# Fitting a minibinder to a B3 domain-containing protein

The binder covers a mostly helical surface of its target, where exposed hydrophobic side chains lie among charged ones, with a neighbouring strand at the edge. The target is the putative B3 domain-containing protein At3g28853 from Brassicaceae, or possibly one domain of it. All structures and binding effects here are model predictions, so experiments might show something different.

Target sequence: MADNIDLELSLQTNHSMIINKRLTQSDVDYNNRLHLPKREFEQFILPEMEWELVMNLRNSVEVIVKDVNGNEYHVTLVKYQNGHYYFMGKWMDIVRAKGYKRDDEISLLWDKSNEVFYII

Starting binder, 84 residues: MTPFERLLADLVRASRRVFRELGEDTPSPKKARQVLGVAMLESQTPDELRAAYARGAREEGGLDPEQVEIVLAEIERVIRRNAQ

The two are predicted to dock like this:
């Protein structure tokens, strides 16, 4: 319960900075990547990132993803040459921990004050 | 760090000042931040940066023309300073 207080505060402050996604097979298999919807990312998340973080995304940047239980994961956020955005690196750690499968639905919330994602 | 990456670092500093000033006089526009952020991510040269911001500003609509001019002027100033 206490470990959910940070998420509840983040939702109250950041509810418009959310991406909803139904996971595809490629999001949960050995490819070790989560495809982030380009339009939603650029519209809802990118404008709320600090300018230095945006510049660093030209290469890649490590970001923290927290779950509702307070667990922290580290993934790599990248923009590929195809113009699309992905979580990579240790994304499969999250998939394994949560038991995500194709067609599961997740939400990603950007907490701009702490510069972390919540995965719900 | 490439010369263009140094230009972008300078633009990051300039953008912090510009958007702080815009927020003091008018609300800092989310769309203007979006357009500039996308331009920074997709551009590899100063010419591409200038063009990408200008195109994005036209295509998004709903941006304050005065804010667009202020950001374009700052982009140009940063480009010129880094060309010398």
């Amino acid at each position: 319960m206490a470990d959910n207080i940070d998420l509840e505060l983040s939702l109250q402050t950041n509810h418009s900075m959310i991406i909803n996604k139904r996971l595809t097979q490629s999001d949960v298999d050995y490819n070790n990547r989560l495809h982030l919807p380009k339009r939603e990312f650029e519209q809802f998340i990118l404008p709320e990132m600090e300018w230095e973080l945006v510049m660093n995304l030209r290469n890649s940047v490590e970001v923290i993803v927290k779950d509702v239980n307070g667990n922290e994961y580290h993934v790599t956020l990248v923009k590929y040459q195809n113009g699309h955005y992905y979580f990579m690196g240790k994304w499969m750690d999250i998939v394994r921990a949560k038991g995500y499968k194709r067609d599961d639905e997740i939400s990603l919330l950007w907490d701009k004050s702490n510069e972390v994602f919540y995965i719900i | 760090m490439t010369p263009f990456e140094r230009l972008l670092a300078d633009l990051v500093r300039a953008s912090r000042r510009v958007f702080r000033e815009l927020g003091e006089d008018t609300p800092s526009p989310k769309k203007a931040r979006q357009v500039l952020g996308v331009a920074m991510l997709e551009s590899q040269t100063p010419d591409e940066l200038r063009a990408a911001y200008a195109r994005g500003a036209r295509e998004e609509g709903g941006l304050d023309p005065e804010q667009v001019e202020i950001v374009l002027a700052e982009i140009e100033r940063v480009i010129r300073r880094n060309a010398q």

The binder meets this surface mainly through helix 1, helix 2 and the loop that follows. Each candidate carries edits to the binder and is compared with the parent, the best design so far.

## The helices facing the target's Trp51 and Met55

Q: Leu8, in helix 1, rests against the target's Met55 and Arg58. What does Leu8Lys do?

A: Computed binding goes down sharply, and the candidate has no reliable placement on the target. Lysine probably suits neither neighbour, bringing a positive charge to a hydrophobic methionine and an already positive arginine.

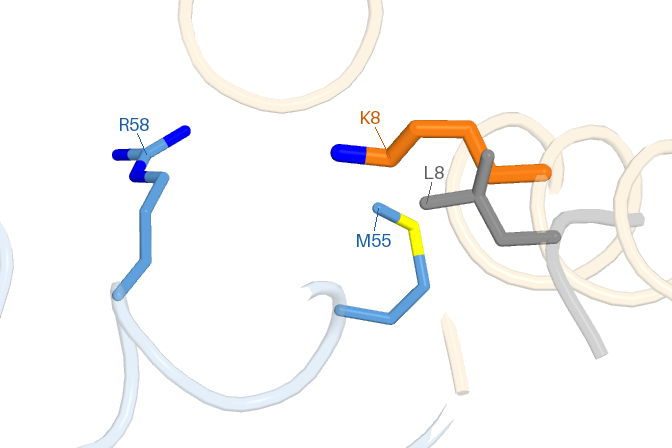
Leu8Lys beside the target's Met55 and Arg58, with the old side chain gray, the new one orange and target residues blue. Each close-up shows one of several predicted models, with close polar atoms joined by dashes; the text follows the consensus of the predictions, so the two can differ.

Q: Gly37, in helix 2, only grazes the target's Leu46, Trp51 and Val54. How does Gly37Leu fare?

A: It is predicted to be helpful, and this candidate becomes the parent. Leucine packs against all of those residues, likely filling a hydrophobic hollow that glycine leaves empty, and it also favors a helix more than glycine does. Elsewhere, binder Arg16 reaches target Trp51, while binder Phe4 and Leu41 lose their packing on target Arg58 and Tyr85, respectively.

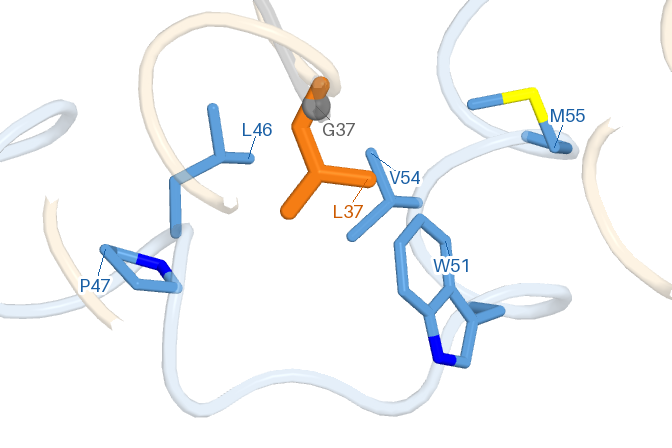
Gly37Leu among the target's Leu46, Trp51 and Val54.

Q: Val12 touches the target's Trp51 and Met55, Leu37 sits in that hollow, and Val38 meets target Glu42. What follows from Val12Ile, Leu37Glu and Val38Phe together?

A: The combination is predicted to be very harmful, leaving the binding arrangement uncertain. Burying a negative charge at position 37 is a plausible cause, though either larger side chain could contribute.

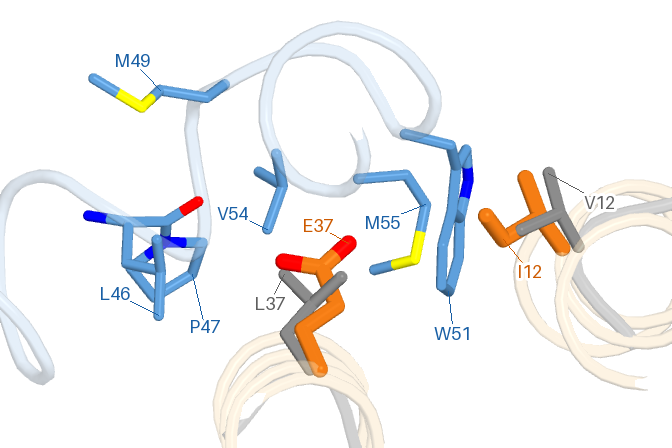
Leu37Glu and Val12Ile, overlaid on the parent's pose, near the target's Leu46, Trp51, Val54 and Met55.

Q: Arg16 leans on target Trp51. Met40 touches target Met55 and makes a backbone hydrogen bond to Arg58, while Leu41 lies against the target's Leu46, Val54, Leu57, Arg58 and Lys79. What about Arg16Lys, Met40Tyr and Leu41Tyr?

A: Computed binding goes far down, and no dependable complex emerges. The rigid tyrosine rings may not fit where slimmer side chains do, but the edits cannot be separated here.

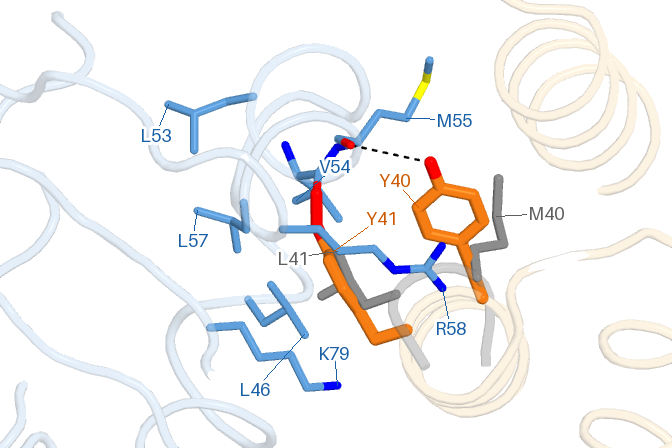
Leu41Tyr and Met40Tyr beside the target's Val54, Met55, Leu57, Arg58 and Lys79.

Q: Ala32, in helix 2, has no lasting contact with the target. What is the effect of Ala32Leu?

A: The edit is predicted to be strongly harmful, with the binder's placement unresolved. Target contacts do not explain this. Perhaps leucine crowds the binder's own fold.

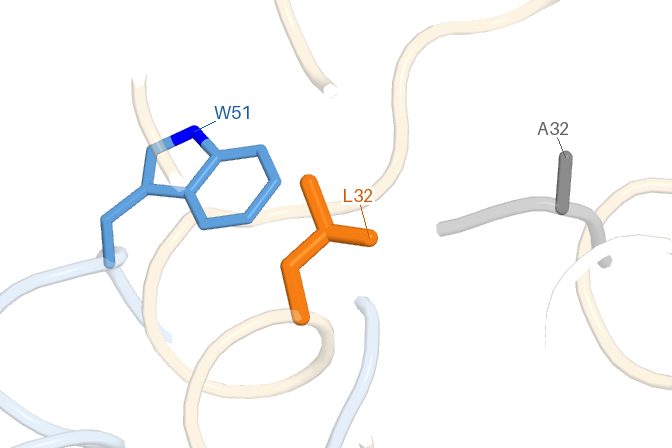
Ala32Leu, overlaid on the parent's pose, with the target's Trp51.

Q: In helix 1, Phe4 brushes target Arg58 and Phe19 packs against target Trp51. Loop residue Ser43 hydrogen-bonds to that arginine through the backbone. How do Phe4Tyr, Phe19His and Ser43Lys turn out?

A: Computed binding goes down steeply, without a trustworthy pose. Histidine may cover the tryptophan less well, and lysine may be repelled by the arginine, but neither is tested alone.

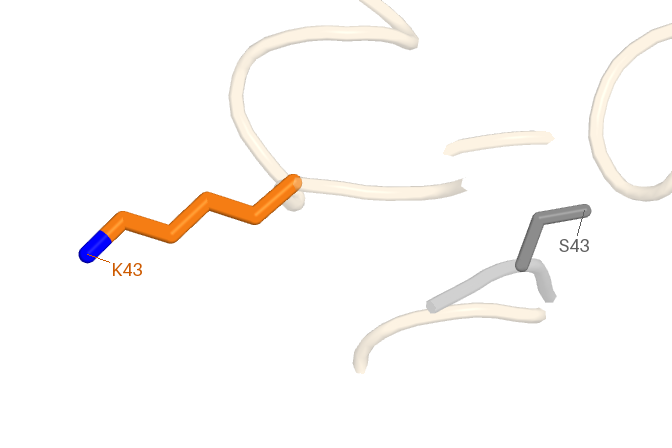
Ser43Lys, overlaid on the parent's pose, with no target residue near enough to draw.

## Helix 2 and its surroundings

Q: Met40 pairs side-chain packing on target Met55 with a backbone hydrogen bond to target Arg58. What happens with Met40Gln alone?

A: It is predicted to be very harmful. The hydrogen bond survives, but the packing disappears. Glutamine is about as long as methionine, so its polar tip is the likely problem on this hydrophobic surface.

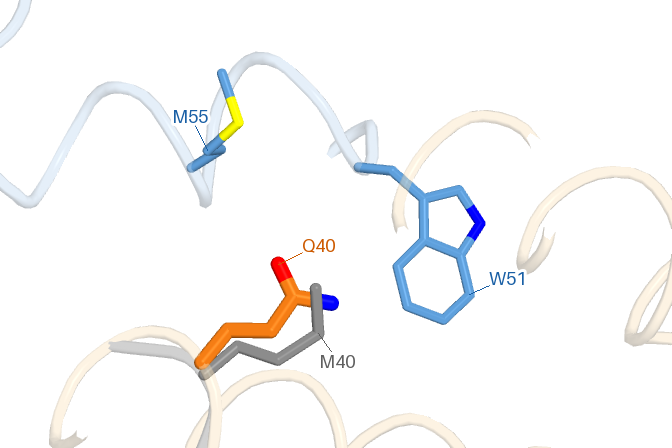
Met40Gln next to the target's Trp51 and Met55.

Q: Pro29 makes no steady target contact, Gln34 lies on the target's Glu42 and Pro47, and Gln44, in the loop, hydrogen-bonds to target Arg58. What do Pro29Ala, Gln34Met and Gln44Glu bring?

A: Computed binding goes up, and all three edits pass into the new parent. Glu44 forms a salt bridge with the arginine, Met34 keeps glutamine's partners, and Ala29 stays clear of the target. Binder Leu41 loses contact with target Leu46. The charge pairing is an appealing explanation, although no edit can take the credit alone.

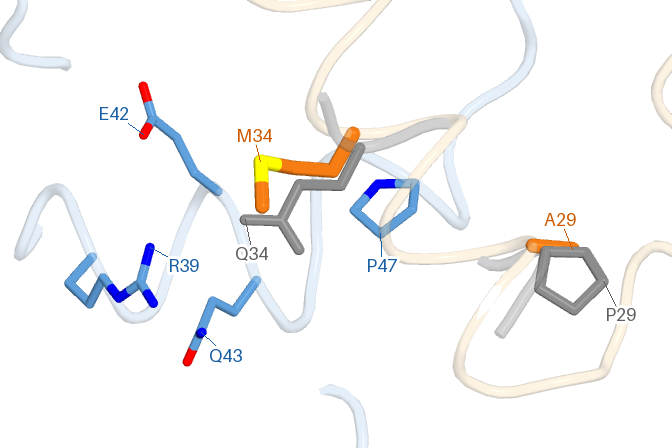
Gln34Met and Pro29Ala, with the target's Arg39, Glu42, Gln43 and Pro47.

Q: Leu11 and Ala14, in helix 1, have no regular target partners. Arg33 packs against the target's Pro47 and Trp51 and hydrogen-bonds to the backbone of Pro47 and Met49. Where do Leu11Gln, Ala14Ser and Arg33Lys lead?

A: They are predicted to be harmless but bring no gain, so the parent stays. Lys33 keeps the packing and the Pro47 hydrogen bond, apparently enough to stand in for arginine. Gln11 and Ser14 remain off the interface. The Met49 bond goes, as do binder Arg16's salt bridge with target Glu50 and binder Met34's contact with Pro47.

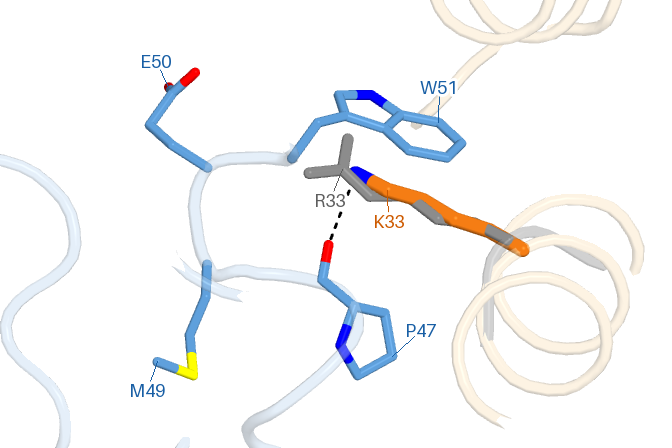
Arg33Lys beside the target's Pro47, Met49 and Trp51.

Q: Leu36, midway along helix 2, touches target Trp51. What comes of Leu36Pro?

A: Computed binding goes down a long way, even though proline still touches the tryptophan. Proline lacks the backbone hydrogen that a helix needs, so it probably distorts this one. Binder Lys30 also comes close to target Lys112, a like charge, and the salt bridge from binder Arg16 to target Glu50 is lost.

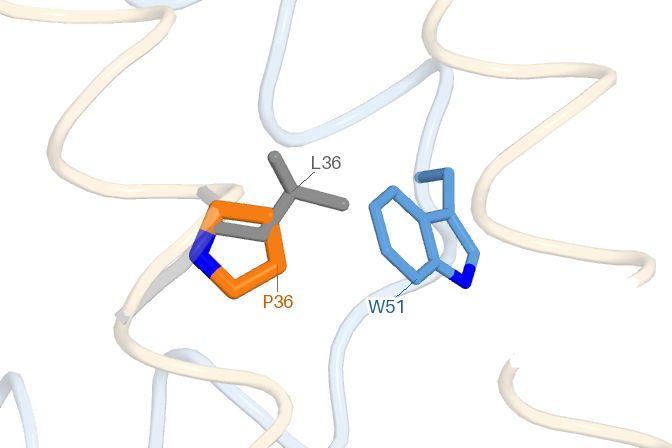
Leu36Pro against the target's Trp51.

Q: Phe19 rests on target Trp51. Met40 now covers the target's Trp51 and Met55 while keeping its backbone bond to Arg58, and Glu60, in a loop, forms a salt bridge with target Arg39. How do Phe19Tyr, Met40Ile and Glu60Asp perform?

A: Together they are predicted to be highly harmful. Tyr19 keeps its contact, but Ile40 retains only the backbone bond and the shorter Asp60 loses Arg39. Extra packing by binder Phe4 and Leu41 does not compensate. The result fits a need for a long, flexible, nonpolar side chain at position 40, without isolating it.

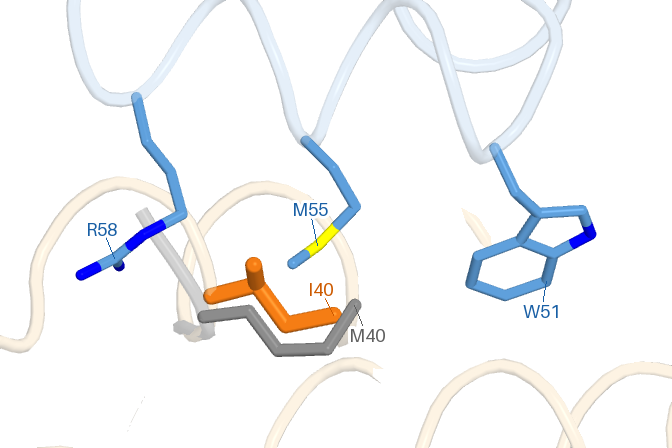
Met40Ile near the target's Trp51, Met55 and Arg58.

## Around the target's Pro47 and Trp51

Q: Val12, Phe19 and Arg33 all touch target Trp51. Val12 also meets target Met55, while Arg33 packs on target Pro47 and bonds to the backbone there and at Met49. What results from Val12Glu, Phe19Met and Arg33Gln?

A: Computed binding goes down heavily. Glu12 keeps Trp51 and gains a hydrogen bond to the backbone of target Glu52, but gives up Met55, as does binder Leu8. Met19 and Gln33 only skim the target, and position 33 loses its hydrogen bonds. Thinner coverage of the hydrophobic patch is the likely shared cost.

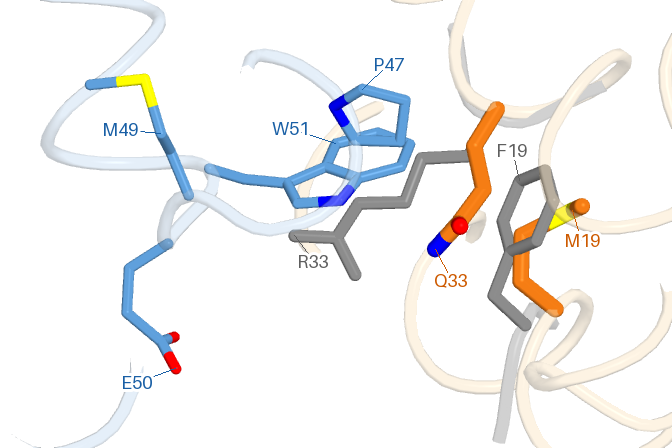
Arg33Gln and Phe19Met around the target's Pro47, Met49 and Trp51.

Q: Arg33 holds the target's backbone at Pro47 and Met49, Leu37 fills the hollow beside target Val54, and Glu44 pairs with target Arg58. What about three shorter side chains, Arg33Val, Leu37Val and Glu44Asp?

A: This set is predicted to be very harmful. Both valines keep the old packing partners and Asp44 keeps the salt bridge, but the hydrogen bonds from position 33 vanish. Binder Leu8 and Val12 also leave target Met55, which binder Leu41 now touches. Lost bonds, a looser fit and valine's weaker preference for helices could all contribute.

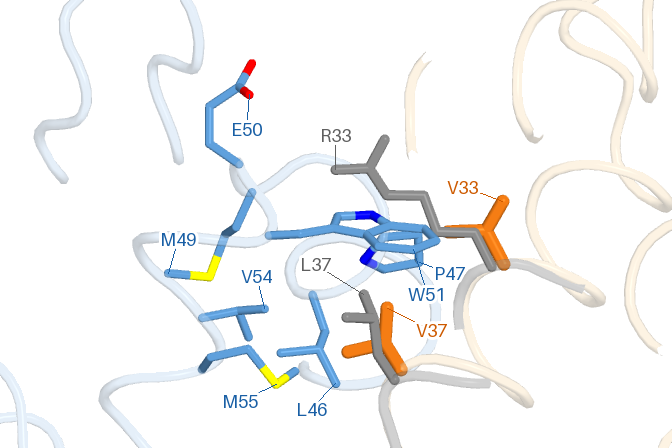
Leu37Val and Arg33Val with the target's Leu46, Pro47, Trp51 and Val54.

Q: Ala14 lies off the interface, Arg33 engages the target's Pro47, Met49 and Trp51, and Met34 rests on the target's Glu42 and Pro47. What do Ala14Ser, Arg33Lys and Met34Phe do?

A: Computed binding holds about level, and the parent is kept. Lys33 again preserves the packing and the Pro47 hydrogen bond, while Phe34 adds a contact with target Gln43. Binder Arg16 and Lys30 lose contacts with target Glu50 and Glu48, respectively. Position 34 seems to have room for a ring, with no evident benefit.

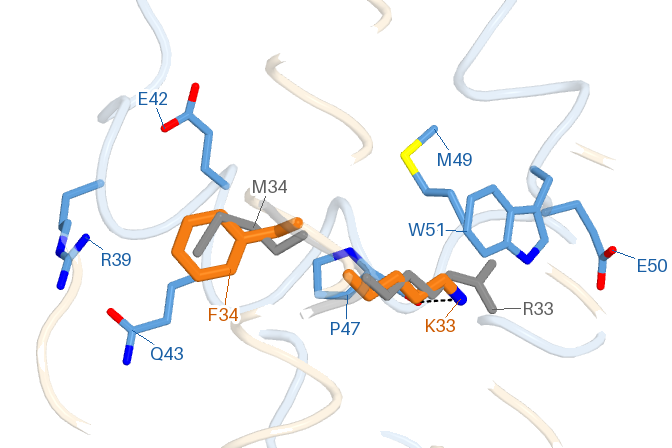
Arg33Lys and Met34Phe along the target's Glu42, Gln43, Pro47 and Trp51.

Q: Leu36 leans against target Trp51. How does Leu36Ile compare?

A: It is predicted to be harmless, with no advantage over the parent. Isoleucine keeps the tryptophan contact and, unlike proline, leaves the helix's hydrogen bonding available. That supports backbone distortion as the earlier problem at this position.

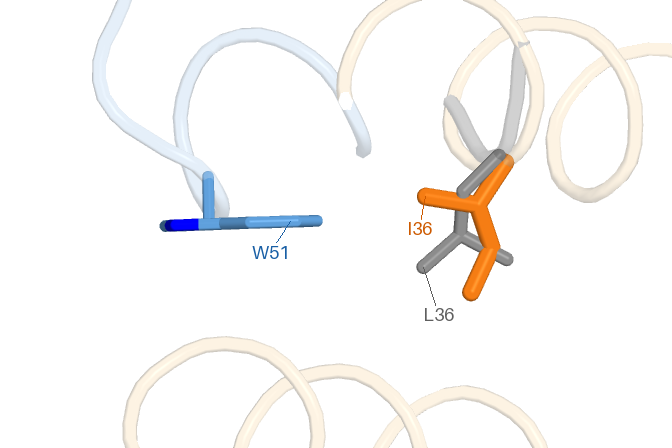
Leu36Ile next to the target's Trp51.

## The target's Arg58 and Glu42 edges

Q: Leu41, near the end of helix 2, nestles among the target's Val54, Leu57, Arg58 and Lys79. What does Leu41Tyr do by itself?

A: Computed binding goes down markedly. Tyrosine gains a backbone hydrogen bond to Arg58 but loses Val54, and binder Leu8, Arg33 and Met34 each shed some packing. The ring seems too bulky to sit as leucine does, unsettling the wider interface. This edit could be enough to account for the earlier drop with two tyrosines.

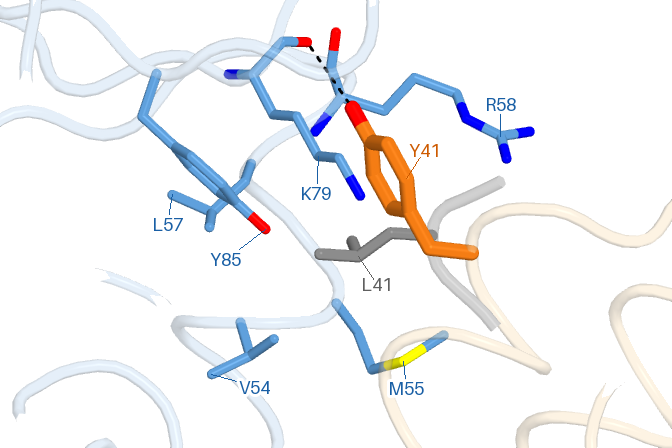
Leu41Tyr among the target's Val54, Leu57, Arg58 and Lys79.

Q: Ser15 touches target Trp51, Met34 spans the target's Glu42 and Pro47, and Glu44 pairs with target Arg58. What happens with Ser15Met, Met34Ala and Glu44Asp?

A: The trio is predicted to be harmless, and the parent stands. Met15 stays on Trp51, Ala34 keeps only Pro47, and Asp44 preserves the salt bridge. Binder Leu8, Met40 and Glu60 lose contacts with the target's Met55, Trp51 and Arg39, respectively. Unless the edits offset one another, side-chain size matters little at position 34, and either acid serves at 44.

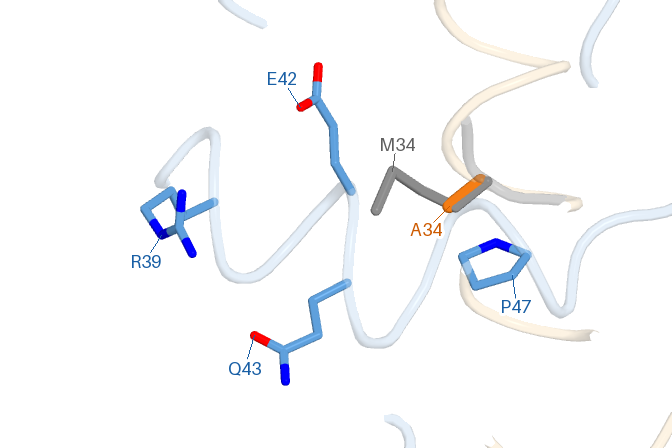
Met34Ala near the target's Glu42, Gln43 and Pro47.

Q: Leu41 packs against target Arg58 and its neighbours, Ser43 makes a backbone hydrogen bond to it, and Glu44 forms a salt bridge with it. What is the outcome of Leu41Arg, Ser43Lys and Glu44Ile?

A: Computed binding goes far down, and the complex has no well-defined arrangement. The edits remove an acid and add positive charges near the target's Arg58 and Lys79, so repulsion is a likely cause, along with the loss of leucine's hydrophobic fit.

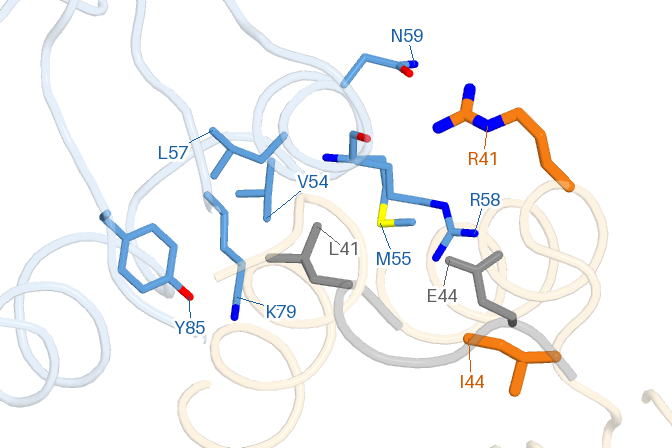
Leu41Arg and Glu44Ile, overlaid on the parent's pose, near the target's Val54, Leu57, Arg58 and Lys79.

Q: Ser43 meets target Arg58 through a backbone hydrogen bond. What does Ser43Asn do?

A: Computed binding is essentially unchanged, so the edit is not carried forward. Asparagine keeps the bond, as expected for a backbone interaction. Binder Glu42 gains a salt bridge with target Lys38 and packs against target Lys79, without a net benefit.

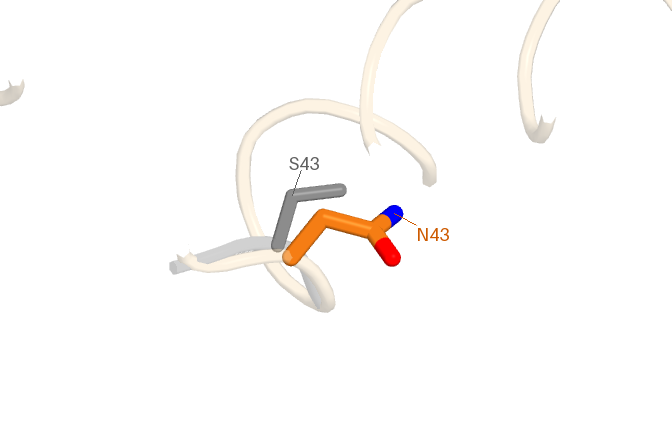
Ser43Asn, with no target residue close enough to be shown.

## What this target wants

The best design carries Pro29Ala, Gln34Met, Gly37Leu and Gln44Glu. Its predicted binding is far better than that of the start, and its interface is modelled with confidence.

Final binder: MTPFERLLADLVRASRRVFRELGEDTPSAKKARMVLLVAMLESETPDELRAAYARGAREEGGLDPEQVEIVLAEIERVIRRNAQ

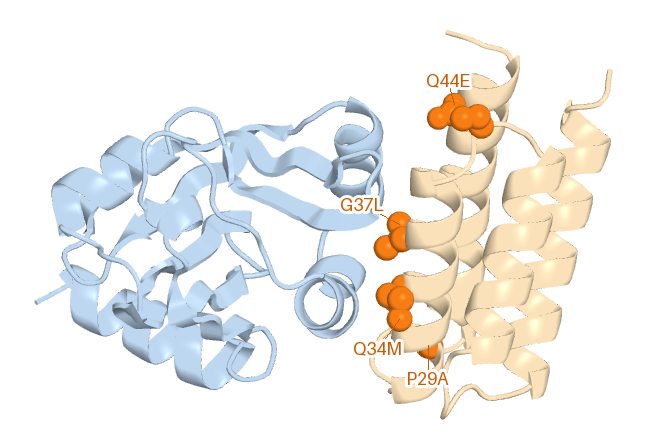
The whole final complex, with the target pale blue, the binder pale orange and side chains that differ from the start as orange spheres.

The predictions favor close hydrophobic coverage of the target's Leu46, Trp51, Val54, Met55 and Leu57. Single edits give the clearest evidence, supporting leucine at binder positions 8, 37 and 41, methionine at 40, and leucine or isoleucine at 36. Binder Val12 and Phe19 complete that cover, though they are edited only in groups.

Around this core, the predictions favor a long basic side chain at binder position 33, reaching the backbone of target Pro47, and an acid at 44, facing target Arg58. Binder Arg16, Lys30 and Glu60 add salt bridges at the rim, but each loses a contact in some candidate without an evident cost. Binder positions 11, 14, 15 and 34 appear tolerant, and 43 accepts serine or asparagine.

The predictions weigh against charged or polar replacements for the hydrophobic core, added positive charge near target Arg58, tyrosine at binder position 41 and proline in the middle of helix 2. They also favor leaving binder Ala32 small, even though it makes no steady contact with the target.